Substitutions in a minibinder against a Trm112 family protein

The target is a Trm112 family protein from a Bryobacteraceae bacterium.

Target sequence: MPVDKELLEILCCPVTRVPLRLASPELVARINERVRAGALKYQNGATVKDELQEALLTTDGLRIYAVRDDIPIMLADESIPVDQFDEELKQAILHEATAAGAEASST

Starting binder sequence: SEEEEEEVREELKALVLLQILFQEEPEEELVEEFIRVARKVKKNRSLKKAVKVLVKNFILLIKKHMPPEDAEEFIDILEEIIEDDQ

In silico complex, binder last:
């Protein structure tokens, strides 16, 4: 079950205290490809062994927090640093994290 | 009722801050304050998913930062707070 909006509004990054955004399912799938390959590590250096149910992106674009069993794991040393991803995925993460509505779709 | 929702939101934000502070400096006083605030929210309102999430996260933090013998009593109290949905 996805993290609801009320919960998302009260949570923040335990490191930088910035807001969080929920990653799209497509982005989660791409992150999970790296999890299955054994290629990701938490901030504490441990390998990410289990796929994420959902992912919370810090709005500064630096960290991802996993959601497991409907619980967002808001532990600083169990964050997943974004800088370990390839450049293409980093940019996709940054785009979603900042809600980069840079498109001027104003009318 | 909008005032009640804002009060609950502020209490939940206080719980988040206490978790952040505990990660920076794991003092038992912060655990006691977390428990007091969590009980306040439980006492005055139906238990929300947010309280359950925050309590479960705090249990993980306590397990990481406190010796098991010191942590056990706090964890029992925290688990009791989230079990009252019967």

Every structure and every change in binding described here is computed, not measured.

Q: How does predicted affinity respond to N to Y at position 57, in the binder's third helix?

A: It falls sharply. N57 hydrogen-bonds to the backbone of target P72 and M74. Tyrosine keeps the M74 bond and lies against target I71, I73, M74 and L75, while binder L54 and L60 also gain contacts, but the P72 bond is gone. Extra packing apparently cannot replace a small amide fitted to the backbone, so N57 stays.

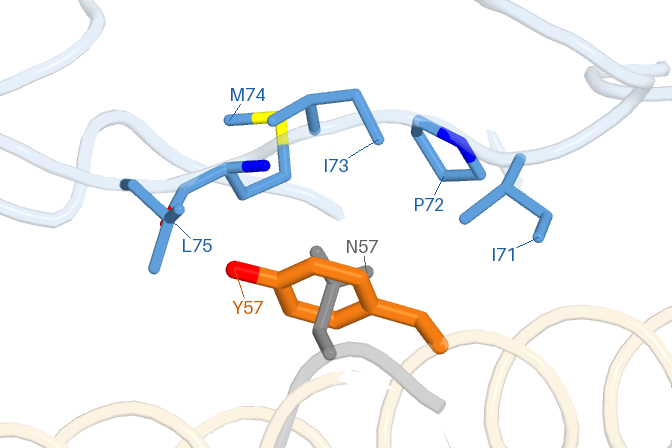
N to Y at position 57 beside target I71 through L75, with the old side chain gray, the new one orange and target residues blue. These views use one predicted model apiece and draw its polar contacts as dashes; the description keeps to bonds found in a majority of the models.

Q: Is the binder predicted to be tighter or looser with V to I at position 55?

A: Neither; it roughly matches the parent sequence, which stands. This third-helix position makes no lasting contact with the target as either residue.

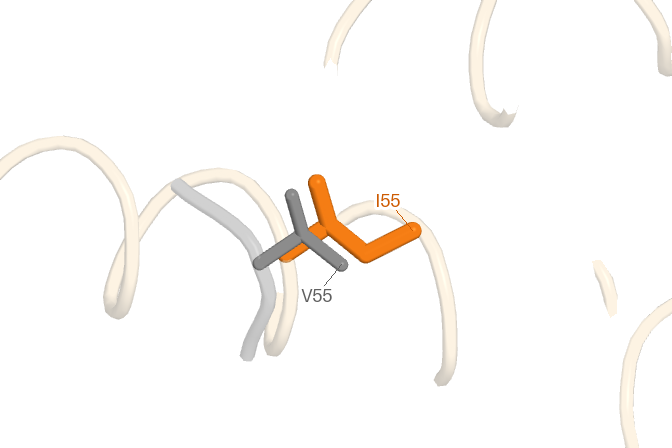
V to I at position 55, with no target residue near enough to draw.

Q: Should N to W at position 57 go into the next round?

A: No; it is predicted to weaken binding. Tryptophan rests against target L11 and M74, and binder L54 gains contact with target L7. Like tyrosine, it keeps the M74 backbone bond and loses the one to P72, suggesting that asparagine's size and polar fit matter more than aromatic surface.

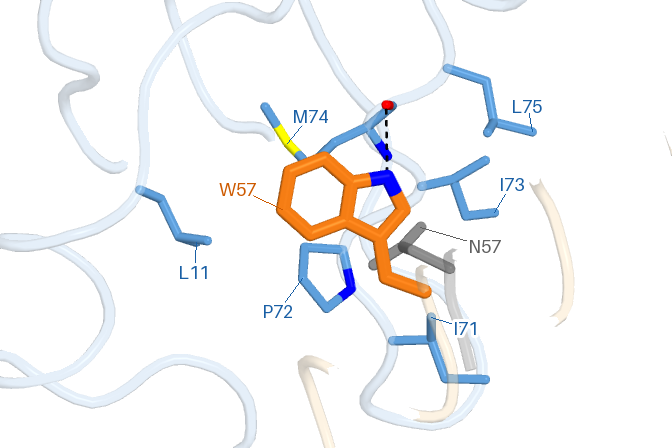
N to W at position 57, with target L11 and I71 through L75.

Q: Is there any binding penalty from L to F at position 12, in the first helix?

A: Yes, a large predicted one, so L12 stays. Both residues contact target I10, but elsewhere binder I20 loses target P14, and binder Q23 loses its backbone bonds to target M74 and A76. The bulkier ring probably shifts how the helix sits.

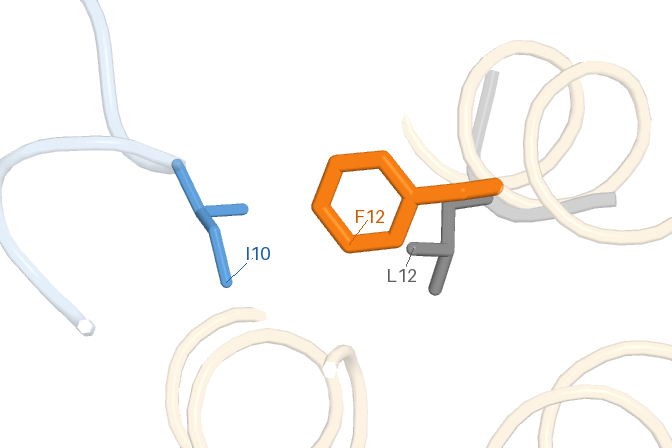
L to F at position 12 near target I10, with the old binder overlaid on the new pose.

Q: What happens to predicted affinity with L to F at position 60?

A: It falls, and the substitution is dropped. From the third helix, L60 nestles against target L75, which phenylalanine only grazes. A flat, rigid ring seems to fit this spot less well than a branched aliphatic chain.

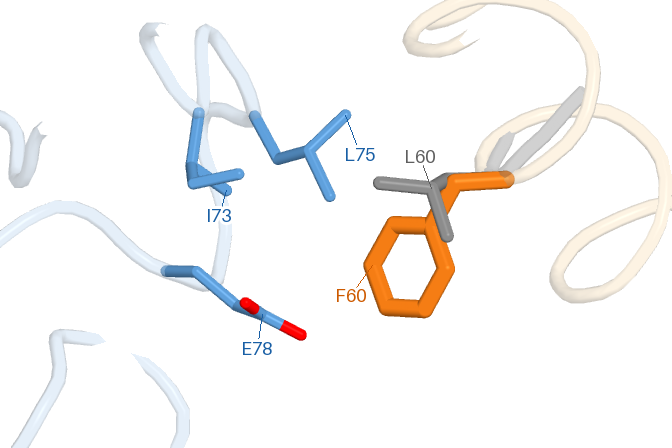
L to F at position 60, with target I73, L75 and E78.

Q: Relative to the parent sequence, does A to I at position 50 bind more tightly or more loosely?

A: More tightly, by prediction. Alanine, in the third helix, hardly reaches target L7, whereas isoleucine sits against both E6 and L7 of the target's helix. The larger nonpolar side chain likely fills unused space. I50 joins the parent sequence.

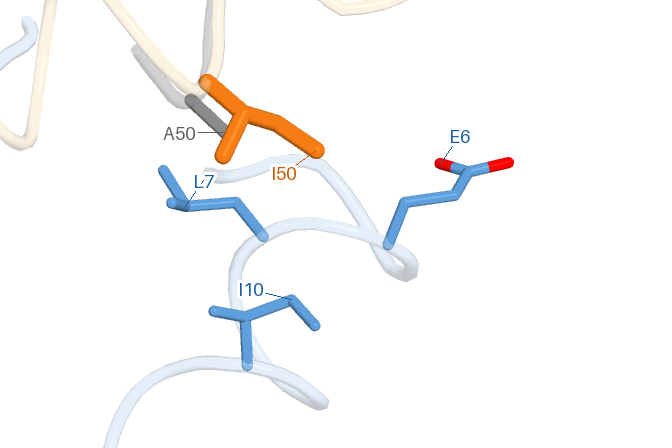
A to I at position 50, with target E6, L7 and I10.

Q: Is L to M at position 21 worth carrying forward?

A: It is optional; predicted binding seems unaffected, and L21 stays. This first-helix leucine only brushes target R17, so methionine gives up little by making no persistent contact.

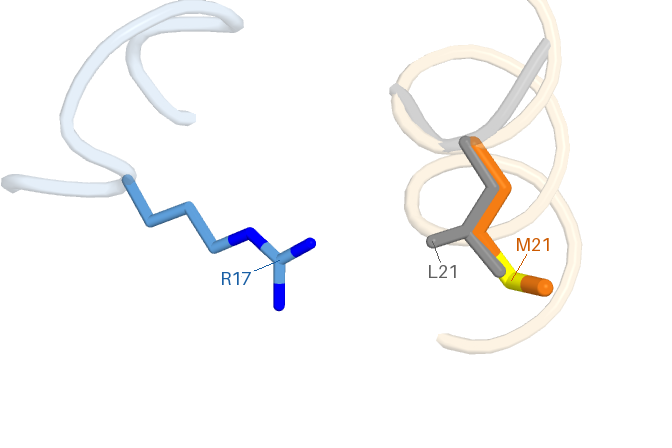
L to M at position 21, with target R17.

Q: Does Q to I at position 23 carry a binding cost?

A: Yes, a heavy one in the prediction, and it is discarded. From the first helix, Q23 hydrogen-bonds to the backbone of target M74 and A76. Isoleucine has no polar group to do so and merely skims target P14. Binder I20, N57 and L60 also lose their respective contacts with target P14, P72 and L75, so the glutamine appears to steady both helices on the target.

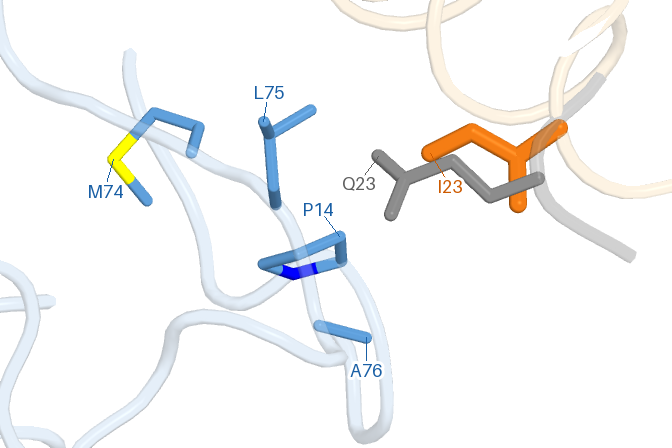
Q to I at position 23, with target P14, M74, L75 and A76.

Q: How does predicted affinity change with R to P at position 45?

A: It holds steady, and the parent sequence is unchanged. Neither residue at this loop position engages the target consistently. Binder L60 picks up target I73, with no evident benefit.

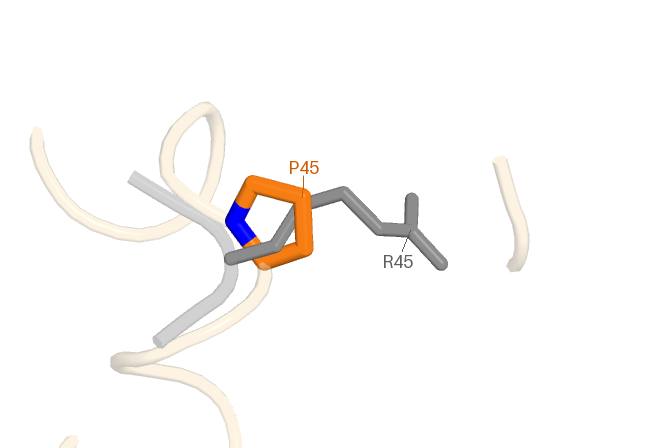
R to P at position 45, with no target residue close enough to show.

Q: Does V to T at position 53 make a tighter or a looser binder?

A: Neither; predicted affinity is about the same, and V53 remains. Both residues lie against target L7 and P72 from the third helix. Threonine has nearly valine's shape, which may be why its hydroxyl is tolerated.

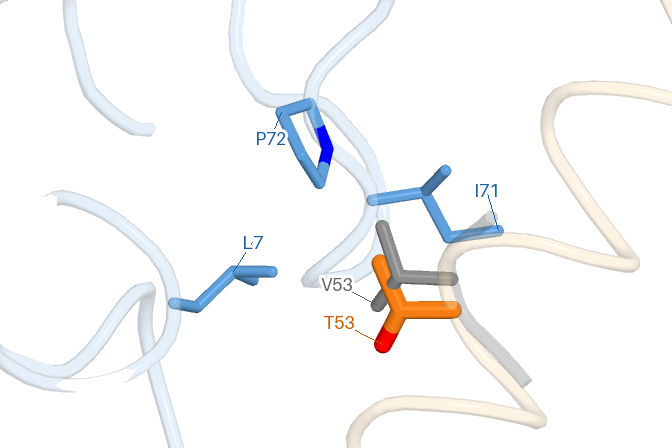
V to T at position 53, with target L7, I71 and P72.

Q: Does L to Y at position 61 belong in the next round?

A: No; it is predicted to undermine binding badly. L61, in the third helix, contacts target L75. Tyrosine keeps that contact and adds both packing and a backbone hydrogen bond with target M74. These contacts do not explain the loss, though the ring may be hard to accommodate.

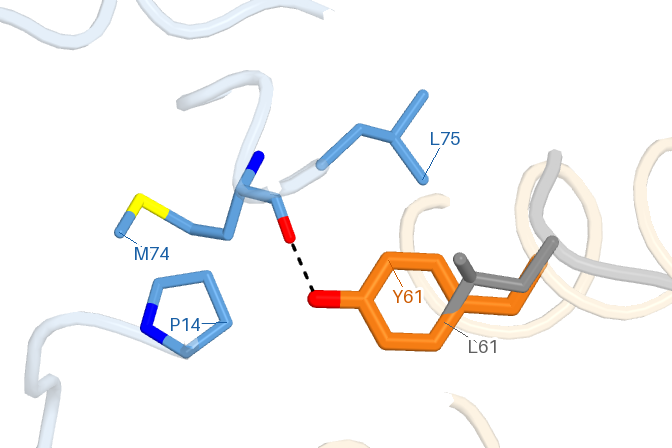
L to Y at position 61, with target P14, M74 and L75.

Q: Is there a penalty for L to A at position 12?

A: None is predicted, and no bonus either, so L12 is retained. Alanine still meets target I10, and binder K13 now joins it there. Set beside the phenylalanine result, this suggests that the position tolerates shrinking much better than added bulk.

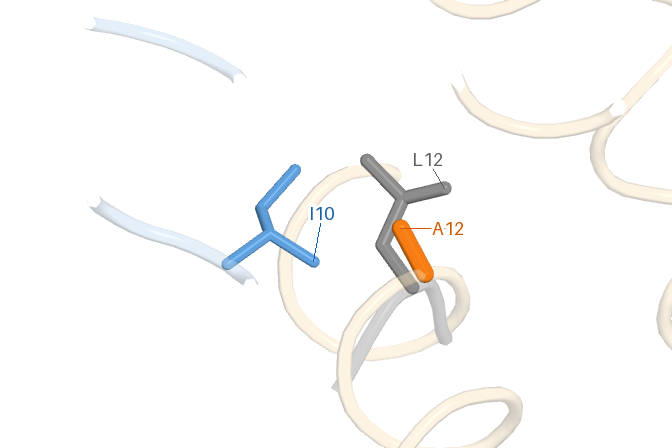
L to A at position 12, with target I10.

Q: What does L to K at position 47 do to predicted affinity?

A: It raises it. Leucine in this binder loop has no stable contact with the target, while lysine lies along target E6 and forms a salt bridge with it. A long, positively charged side chain plausibly suits this acidic edge. K47 joins I50 in the parent sequence.

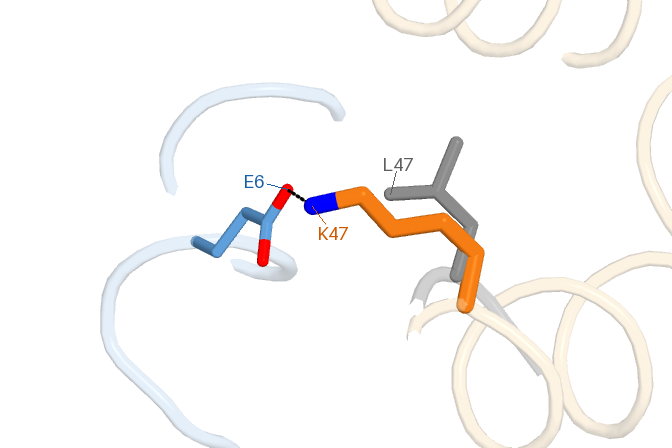
L to K at position 47, with target E6.

Q: Is binding tighter or looser with L to I at position 54?

A: Neither, by prediction, and L54 stays. This third-helix leucine lightly touches target L11, and isoleucine is just as marginal against I10 and L11. New contacts from binder K13 to target I10 and binder N57 to target M74 bring no clear gain.

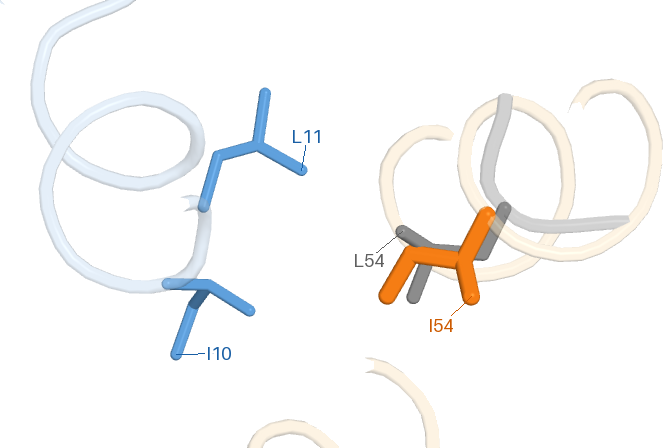
L to I at position 54, with target I10 and L11.

Q: Should V to I at position 53 be taken forward?

A: There is no need; predicted binding hardly moves, so V53 is kept. Isoleucine meets target L7 and P72 just as valine and threonine do. The site seems to accept any of these beta-branched shapes.

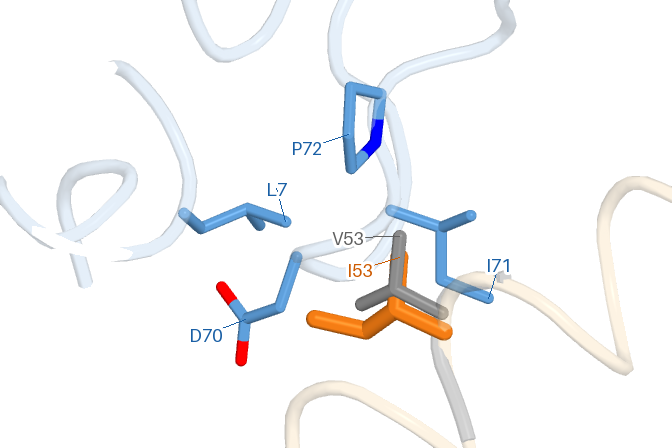
V to I at position 53, with target L7, D70, I71 and P72.

Q: Does binding pay a price for A to R at position 14?

A: The prediction shows neither cost nor reward, and A14 remains. Neither side chain at this first-helix position holds a contact with the target, so the new charge probably lacks a partner there.

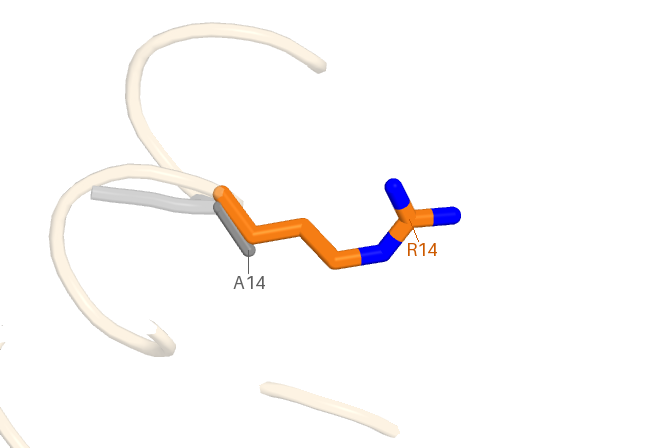
A to R at position 14, with no target residue within drawing range.

The best design overall carries A to I at position 50 and L to K at position 47. It is predicted to bind better than the starting sequence, with a confidently modelled interface. In this model I50 still contacts target E6, though its L7 contact is no longer steady.

Final binder sequence: SEEEEEEVREELKALVLLQILFQEEPEEELVEEFIRVARKVKKNRSKKKIVKVLVKNFILLIKKHMPPEDAEEFIDILEEIIEDDQ

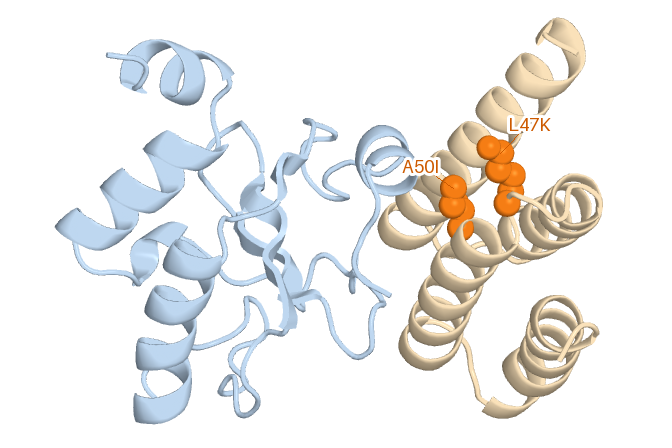
The whole final complex, with the target pale blue, the binder pale orange and the side chains that differ from the start as orange spheres.

So what does this target want from a binder? Above all, the predictions favor amides at binder positions 23 and 57, glutamine and asparagine, bonded to the backbone of the target loop at P72, M74 and A76. Around them they favor aliphatic packing: leucines at 60 and 61 against target L75, a beta-branched residue at 53 against L7 and P72, isoleucine at 50 beside E6, and leucine or alanine at 12 against I10. Binder V16, I20 and K56 also contact target I10, P14 and I71, respectively, but are untested.

At the edges, the models favor complementary charge, with lysine at 47 pairing with target E6. Binder R9, E24 and K64, also untested, form salt bridges with target E9, R17 and the D77 and E78 pair, respectively. The predictions argue against the aromatic rings tried at 12, 57, 60 and 61, even where they add contacts, and against trading away the backbone hydrogen bonds. The substitutions at 14, 21, 45, 54 and 55, which have little or no hold on the target, offer no predicted gain.